# Side-chain replacements in an antibody Fv modelled against a DUF503 protein

The target was a DUF503 domain-containing protein from Anaerobium acetethylicum.

Target sequence: MVTGTAKITMYAPWVHSLKEKRMIVKSVCAKVRNKFNVSISEVEEQDTHQSIVLGLACVTGDAAFADRVIDHVLNFIEEITEAEIVDVKRELL

Starting Fv, numbered sequentially along each chain: VH: EVQLQQSGPVLVKPGASVKISCKASGYVFIFSQMHWVRQSNGKSLEWIGRISPINGETSYKHNFKDKASLTVDKSSSTAYMELHSLTSEDSAVYYCARKSLSYWGQGTTLTVSS VL: QAVVTQESALTTSPGETVTLTCRSSTGAVTEDHFANWVQEKPDHLFTGLIAGTSIRNPGVPARFSGSLIGDKAALTITGAQTEDEAIYFCALAYDDVRVFGGGTKLTVL

Computed backbone of the complex, before any changes:
Amino acid sequence: MVTGTAKITMYAPWVHSLKEKRMIVKSVCAKVRNKFNVSISEVEEQDTHQSIVLGLACVTGDAAFADRVIDHVLNFIEEITEAEIVDVKRELL
Amino acid sequence: EVQLQQSGPVLVKPGASVKISCKASGYVFIFSQMHWVRQSNGKSLEWIGRISPINGETSYKHNFKDKASLTVDKSSSTAYMELHSLTSEDSAVYYCARKSLSYWGQGTTLTVSS
Amino acid sequence: QAVVTQESALTTSPGETVTLTCRSSTGAVTEDHFANWVQEKPDHLFTGLIAGTSIRNPGVPARFSGSLIGDKAALTITGAQTEDEAIYFCALAYDDVRVFGGGTKLTVL
């Protein structure tokens, strides 16, 4: 059993309220869950309005497949939001 | 600051292939898609396609699928577009543009003389 | 294939407010079309102004704003300046493909 994880740090410089940020987070997480069999949620920086930190996890039998799933999720996030990915810390457990 | 520097102008004959480069700086190259656009003498813009540097995944507008091939070199932060089987109708200025079409290269003029 | 339609030309004066529009042949423009506004100045100088319907690119003057008005995407220039004379293109996303409008030539007299 392999667990693929990623901590995705994003930046949304136009956002000036927590309500506006939470709408972005909700939209991104809902769209990712709808397309991929993964767990995703905001895990850090919940009290700031320009930083978004998402945690992503998937369970597979194969490490290479876990990496491909993470790559596809990152590409999809890039397509569905104007928030910029600025860092990704990923692990296989 | 974000900068996209494209290769210089190209003059070729019909039937040739060319490869246009776009060197990126000022951001983390692998985390942003690169888009390619052309502008013909009719002044219209056409979206050609995009590439995701993470894994080289591409998407093309249907009429460019057999015309264009997009690649990246992660180590040099450079995106490439190869154009195939050129005709005079492919004469245009070609641009790379970062995600969200926010930053554009200076353009590469392609002239296909018959 | 989707067609994106813009006014071919608009004229305004310095200090005036002008609104450019962007229509989709497929129906109402929504936030999921990720409307872009791009400015072309002489010598093929392209600058991205607005992305995601309303998000101003860093360094873009505050007089430029993007929105949805009715069934269209809109670019509003509040207090137009003579240097705003340019061609303005919109682009809409349809899944993973983008389609440009024909561009609006804005004249500032």
């Amino acid at each position: 059993m392999v667990t693929g994880t990623a901590k995705i740090t994003m930046y949304a410089p136009w956002v000036h309220s927590l309500k506006e940020k939470r709408m972005i987070v909700k939209s991104v997480c809902a769209k990712v869950r709808n397309k991929f069999n993964v767990s995703i949620s905001e895990v850090e920086e919940q009290d700031t309005h320009q930083s978004i930190v998402l945690g992503l996890a998937c369970v597979t039998g194969d490490a290479a497949f876990a990496d491909r799933v993470i790559d596809h999720v990152l590409n999809f996030i890039e397509e569905i939001t104007e928030a910029e990915i600025v860092d990704v810390k990923r692990e296989l457990l | 600051e974000v900068q996209l520097q494209q290769s210089g102008p190209v003059l070729v004959k019909p039937g040739a292939s060319v490869k246009i480069s776009c060197k990126a700086s000022g951001y983390v190259f692998i985390f942003s898609q690169m888009h390619w656009v052309r502008q013909s003498n009719g002044k219209s813009l056409e979206w050609i396609g995009r590439i995701s540097p993470i894994n080289g995944e591409t998407s093309y507008k249907h009429n460019f699928k057999d015309k264009a091939s997009l690649t990246v070199d992660k180590s040099s932060s450079t995106a490439y577009m190869e154009l195939h089987s050129l005709t005079s109708e492919d004469s245009a200025v070609y641009y790379c543009a970062r995600k969200s079409l926010s930053y554009w290269g200076q353009g590469t003029t392609l002239t296909v003389s018959s | 294939q989707a067609v994106v339609t813009q006014e071919s030309a608009l004229t305004t004066s310095p200090g005036e407010t002008v609104t450019l529009t962007c229509r989709s042949s497929t129906g109402a423009v929504t936030e999921d079309h990720f409307a872009n506004w791009v400015q072309e100045k002489p010598d093929h100088l392209f600058t991205g102004l607005i992305a995601g319907t309303s998000i101003r690119n860093p360094g873009v003057p505050a007089r430029f704003s993007g929105s949805l008005i009715g069934d269209k995407a809109a670019l509003t220039i509040t207090g137009a300046q003579t240097e705003d004379e340019a061609i303005y293109f919109c682009a809409l996303a349809y899944d993973d493909v983008r389609v440009f409008g024909g561009g609006t030539k804005l004249t500032v007299l």

All structures and outcomes described here were computed rather than measured, so every statement about binding is a prediction drawn from a modelled interface.

## VH position 31 and the target strand

The first mutant combined two VH replacements, F to M at position 31 and R to Y at position 98. VH F31, in CDR-H1, had rested against the target strand formed by I85, V86, D87 and V88, while VH R98, in CDR-H3, had made a salt bridge with neighboring target E84. The calculation strongly disfavored the pair. No reliable binding geometry emerged, so new contacts could not be assigned. Removing both an aromatic ring and a positive charge from the same strand may have left too little to position the antibody, although the effects could not be separated.

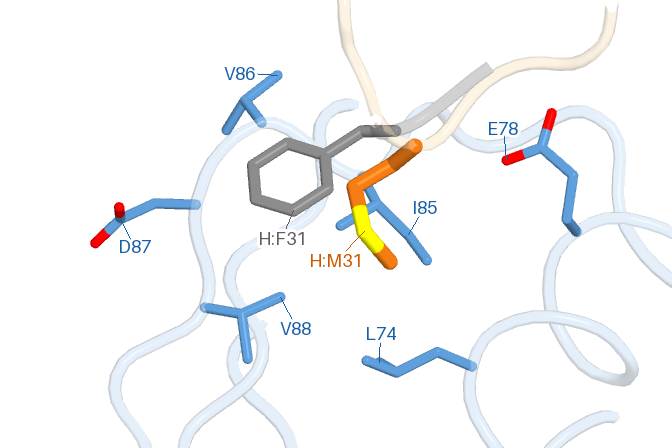
VH F to M at position 31, with the mutant laid onto the earlier pose near target L74, E78 and I85 to V88; in the close-ups the old side chain is gray, the new one orange and the target blue. In every panel, a dashed line is a polar contact in that particular model; the text goes by what most predictions agree on, which may be fewer bonds.

Returning to the starting design, the next mutant changed only F to N at VH position 31, replacing the ring that covered target I85 to V88. This was disfavored by the calculation. N31 touched target I85 and hydrogen bonded to its backbone, but no longer reached the rest of the strand, while VL A51 gained contact with target E82. The new hydrogen bond apparently did not compensate for the loss of broad packing.

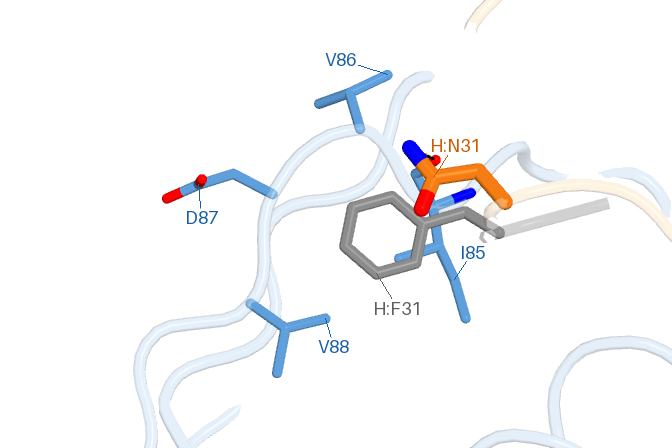
VH F to N at position 31, beside target I85, V86, D87 and V88.

In CDR-L1, E to D at VL position 31 shortened an acidic residue that had no persistent contact with the target. The calculation was indifferent to this replacement, and the starting design was retained. D31 also stayed clear of the target, as might be expected when the same charge is kept outside the interface.

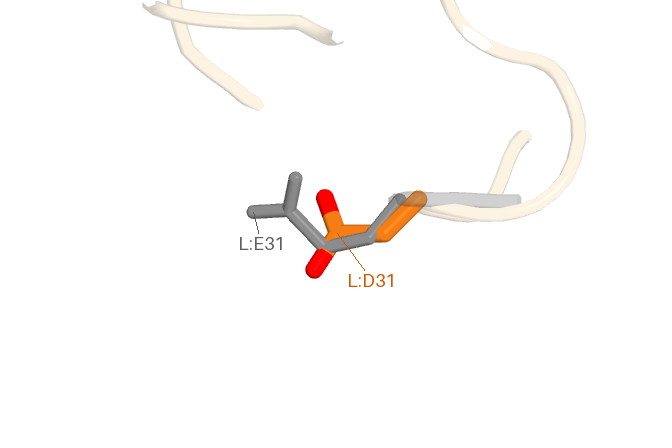
VL E to D at position 31, with no target residue near enough to be drawn.

Another mutant carried F to V at VH position 31, again in place of the ring lying along target I85 to V88. It was disfavored relative to the starting design. V31 retained contact only with target I85. Since valine is nonpolar but short, the result suggested that hydrophobicity alone was insufficient and that the side chain needed enough surface to span the strand.

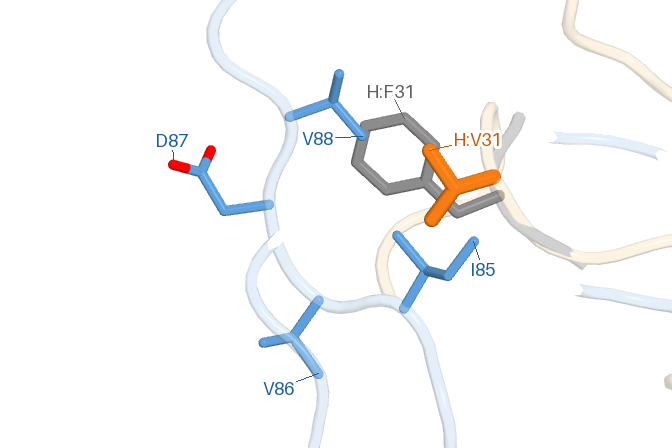
VH F to V at position 31, beside the target strand from I85 to V88.

The salt bridge between VH R98 and target E84 was altered on its own by R to H at position 98. The calculation disfavored this mutant as well. H98 made no lasting contact with the target. Histidine is shorter than arginine and mostly uncharged at neutral pH, so it probably lacked both the reach and the charge to engage the glutamate.

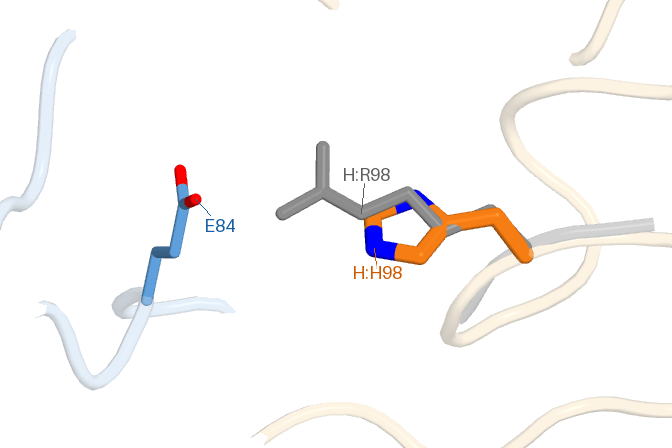
VH R to H at position 98, near target E84.

## CDR-H2 and CDR-L3 along the target helix

VH N55, in CDR-H2, had hydrogen bonded to N75 on a target helix. Replacing it, N to Y at position 55, gave a mutant that was heavily disfavored by the calculation. The complex could not be modelled with confidence. A bulky ring may have been hard to accommodate where a compact amide had met the helix, but without a dependable structure this remained conjecture.

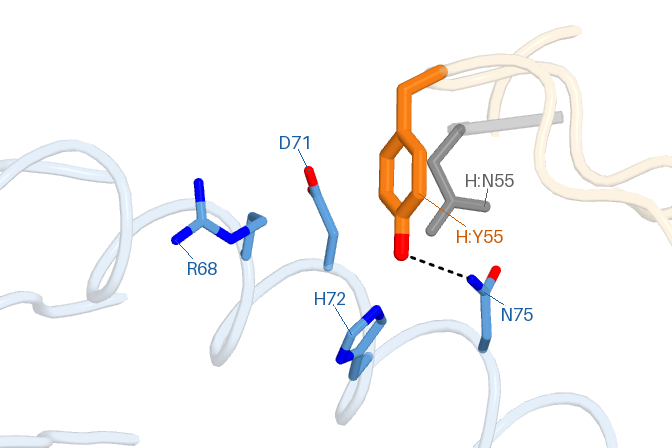
VH N to Y at position 55, near target R68, D71, H72 and N75.

Two VH replacements were then made together, F to L at position 31 and I to R at position 54. F31 had covered target I85 to V88, and I54 had leaned against target D71 and L74. The combination was disfavored. L31 still touched target I85, V86 and D87 but fell short of V88. R54 kept contact with target L74 and hydrogen bonded to N75, but it left D71, and VH N55 lost its own bond to N75. Reduced strand coverage and rearranged bonding at the helix were both plausible costs, and neither was isolated.

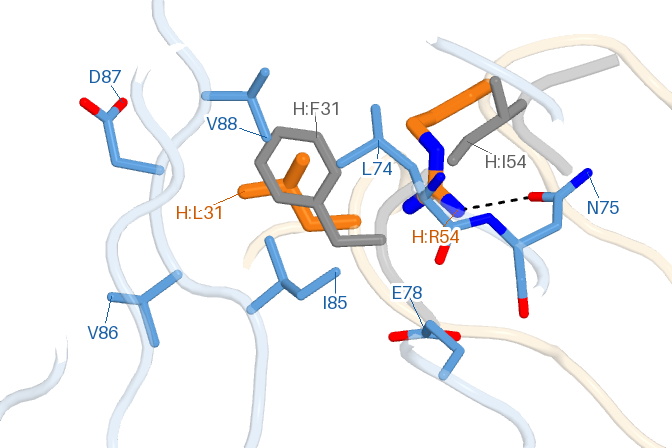
VH F to L at position 31 and I to R at position 54, with target L74, N75, E78 and I85 to V88.

In the same loop, S to I at VH position 52 replaced a small polar residue that only grazed target N75. The calculation disfavored it by a wide margin. I52 pressed against N75, while VH I54 lost target D71 and L74, and VH N55 lost its hydrogen bond to N75. Contacts appeared elsewhere, between VH V28 and target V86, VL F34 and target E79, and VL A51 and target E82. A wholly nonpolar group against the N75 amide may have displaced CDR-H2, at a cost that these gains did not offset.

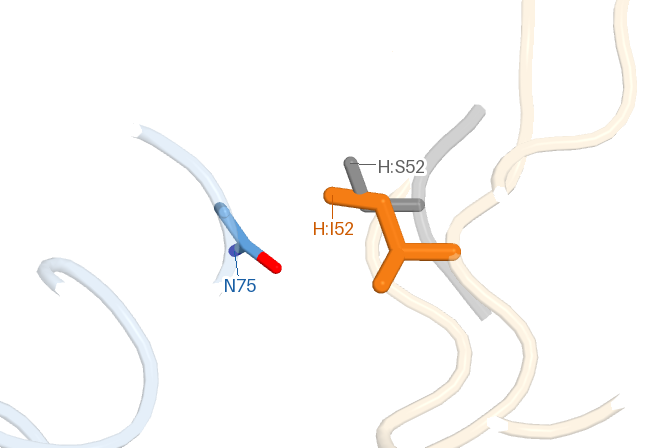
VH S to I at position 52, beside target N75.

VL D96, in CDR-L3, lay at the very edge of contact with target E79. With D to E at position 96, the mutant was neither favored nor disfavored, and the starting design remained the best design so far. The longer E96 brought its negative charge close to that of E79. Any repulsion seemed to matter little, perhaps because both side chains were flexible.

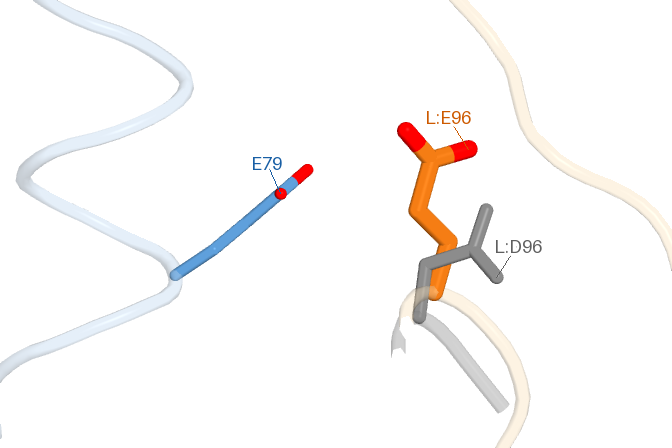
VL D to E at position 96, near target E79.

## CDR-L2 and the target loops

The next replacement was P to Y at VL position 58, where the proline had made no consistent target contact. This mutant was favored by the calculation and became the best design so far. Y58 lay against P13 and W14 in a target loop, and the added packing between rings was a likely source of the gain.

The interface also shifted around VH. V28 reached target V86, S32 hydrogen bonded to target E78, and Q33 contacted target N75. Meanwhile, VH N55 and E57 lost their hydrogen bonds to N75, and VH S100 lost its bond to target E82. The predicted benefit therefore belonged to a readjusted interface and could not be assigned to the local packing alone.

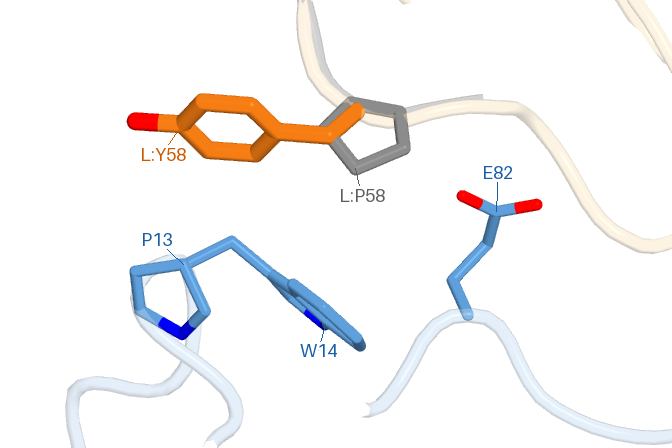
VL P to Y at position 58, with the old binder laid onto the new pose near target P13, W14 and E82.

## The VH loops between helix and strand

In the design carrying VL Y58, VH S52 hydrogen bonded to target N75. The mutant with S to K at position 52 left the calculated outcome essentially unchanged and was not carried forward. K52 preserved the bond to N75. VH Q33 exchanged packing on N75 for a hydrogen bond, the VH V28 backbone bonded to target E84, and VH K99 bonded to the backbone of target E82. Against this, VH S32 lost its bond to target E78 and VH R50 its salt bridge with target E79. Gains and losses appeared to cancel, and the tolerance of lysine suggested that size alone had not been the difficulty with isoleucine.

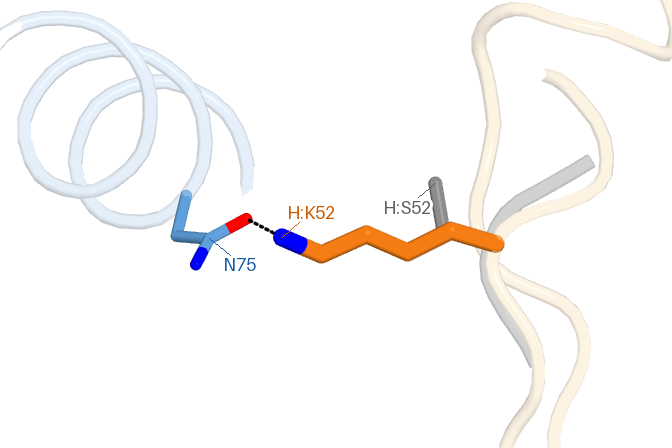
VH S to K at position 52, with the old binder laid onto the new pose beside target N75.

In CDR-H1, S to N at VH position 32 replaced the serine that hydrogen bonded to target E78. The result was strongly disfavored by the calculation. N32 bonded instead to the backbone of target I85. Its neighbor VH Q33 lost both its packing on target N75 and a hydrogen bond to E78, and VH E57 lost a bond to target H72. The larger side chain seemed to have engaged the strand at the expense of the hold on the helix.

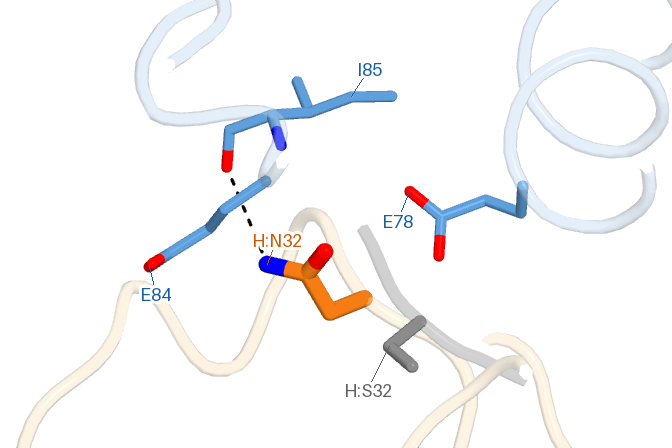
VH S to N at position 32, among target E78, E84 and I85.

A further mutant joined F to Y at VH position 31 with S to R at VH position 102. F31 had still spanned target I85 to V88, whereas S102, in CDR-H3, had only brushed target E82. The calculation favored this pair, and both replacements entered the best design so far. Y31 kept the full strand coverage and added a hydrogen bond to the backbone of target V88. R102 formed a salt bridge with E82 and bonded to the backbone of target E78. VH S100 and VL F34 both gained contact with target E79, while the bonds from VH E57 to target H72 and from VH K99 to the E78 backbone disappeared. Retaining the ring while adding a hydroxyl, and bringing a positive charge to an acidic surface, were each chemically reasonable, but their separate contributions were unknown.

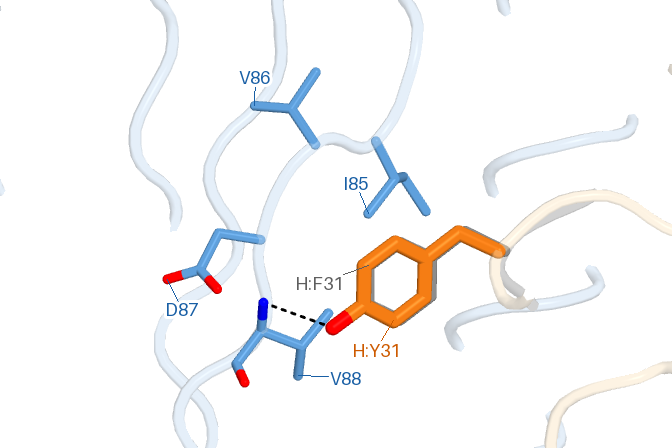
VH F to Y at position 31, beside target I85, V86, D87 and V88.

On this background, S to L at VH position 32 removed the hydroxyl that bonded to target E78. The mutant was disfavored. L32 packed against target E78 and I85, but VH Y31 lost I85, V86 and D87 and instead touched target R90. VH S52 gained a hydrogen bond to target D71, and the acidic VH E57 moved close to that same aspartate. Leucine probably cost both a polar contact and the proper seating of the adjacent tyrosine.

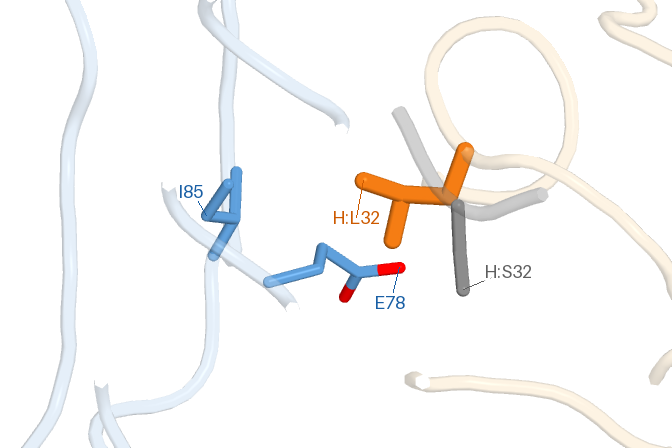
VH S to L at position 32, with the old binder laid onto the new pose near target E78 and I85.

VH S52 had no steady partner on the target in the best design so far. Here S to T at position 52 was favored by the calculation, and the threonine was carried forward. T52 made only marginal contact with target N75, and a hydrogen bond from the VL Y58 backbone to target E82 was lost. These contacts did not explain the improvement. Threonine did, however, share with serine and lysine a polar group that isoleucine lacked.

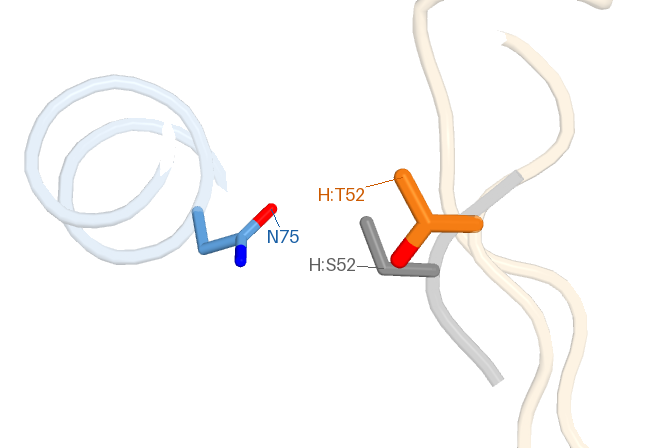
VH S to T at position 52, near target N75.

With T52 in place, S to H at VH position 32 again replaced the serine bonded to target E78. The calculation disfavored the mutant. H32 packed against target E78, E84 and I85 and hydrogen bonded to E84 and the I85 backbone, while VH Y31 gained a bond to target D87. Despite this richer set of contacts, histidine, like asparagine and leucine, failed to reproduce the hydrogen bond to E78. The position appeared to suit a small residue able to make that particular bond.

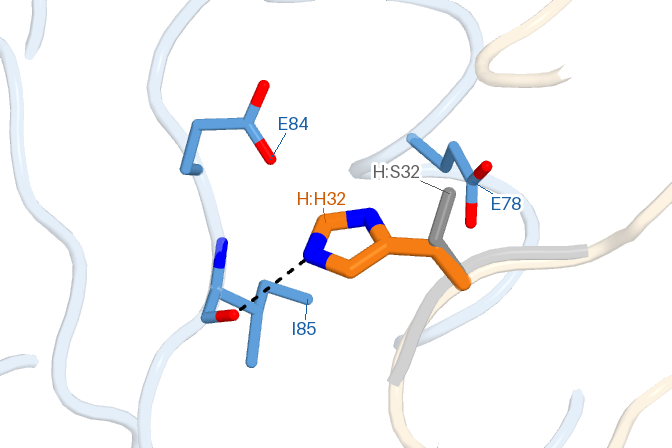
VH S to H at position 32, among target E78, E84 and I85.

In CDR-H3, K to L at VH position 99 replaced a lysine that lay against target E78, E82 and E84 and hydrogen bonded to the backbone of T81 and A83. This replacement was disfavored by the calculation. L99 kept the packing on E78 and E84 but could not make the backbone bonds. VH R102 lost its salt bridge with E82, now merely packing against it, and also lost a bond to the backbone of target E79. New contact between VH S100 and E79 and a restored bond from the VL Y58 backbone to E82 did not make up the difference. The lysine amino group probably anchored CDR-H3 among the backbone carbonyls at the end of the helix.

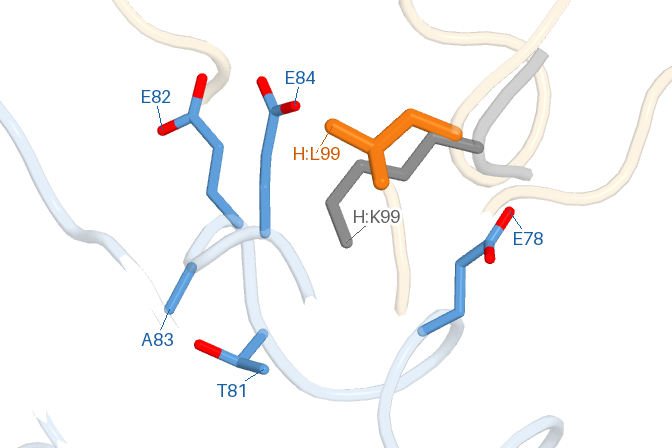
VH K to L at position 99, surrounded by target E78, T81, E82, A83 and E84.

## The interface as a whole

The best design overall carried Y31, T52 and R102 in VH and Y58 in VL. The calculation strongly favored it over the starting design, and its interface was modelled with confidence.

Final Fv: VH: EVQLQQSGPVLVKPGASVKISCKASGYVFIYSQMHWVRQSNGKSLEWIGRITPINGETSYKHNFKDKASLTVDKSSSTAYMELHSLTSEDSAVYYCARKSLRYWGQGTTLTVSS VL: QAVVTQESALTTSPGETVTLTCRSSTGAVTEDHFANWVQEKPDHLFTGLIAGTSIRNYGVPARFSGSLIGDKAALTITGAQTEDEAIYFCALAYDDVRVFGGGTKLTVL

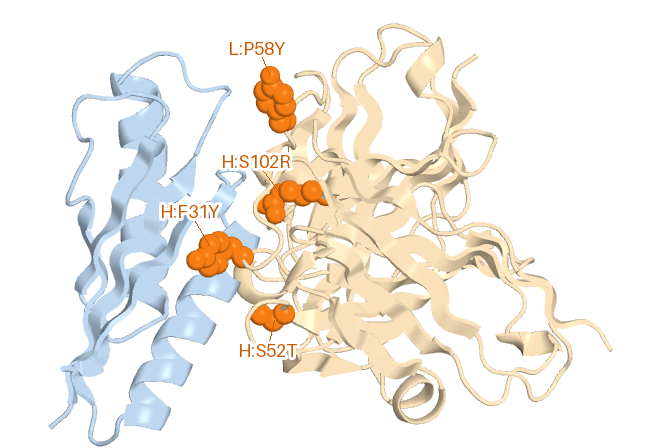
The whole final complex, with the target pale blue, the binder pale orange and the side chains that differ from the start shown as orange spheres.

Against this target, the predictions favored aromatic packing at two sites. VH position 31 was best served by a ring spanning target I85 to V88, and tyrosine at VL position 58 reached target W14 and, in the final model, E82. VH V28 added packing on target V86, VL F34 on F76 and E79, and VL I55 on I80, although these positions were not varied.

The acidic surface running from target E78 to E84 was matched by long basic side chains and hydrogen-bond donors. The predictions favored keeping VH R98 opposite E84 and VH K99 at the T81 and A83 backbone. VH R102 paired with E82, though it was tested only together with Y31. Among the unvaried residues, VH S100 and VL R98 engaged target E79, VH Y103 bonded to E82, VH Q33 bonded to N75 and E78, and VL D32 paired with target K35. Small hydroxyl-bearing residues were preferred at VH position 32, where serine bonded to E78, and at VH position 52, where threonine sat near N75.

The predictions argued against smaller, nonaromatic residues at VH position 31, enlargement of position 32, isoleucine at 52, tyrosine at 55, and loss of the positive charge at 98 or 99. Exchanging one acidic residue for another at VL position 31 or 96 made little difference. Additional contacts often failed to improve predicted binding when they came at the expense of the strand packing or the polar bonds to the helix.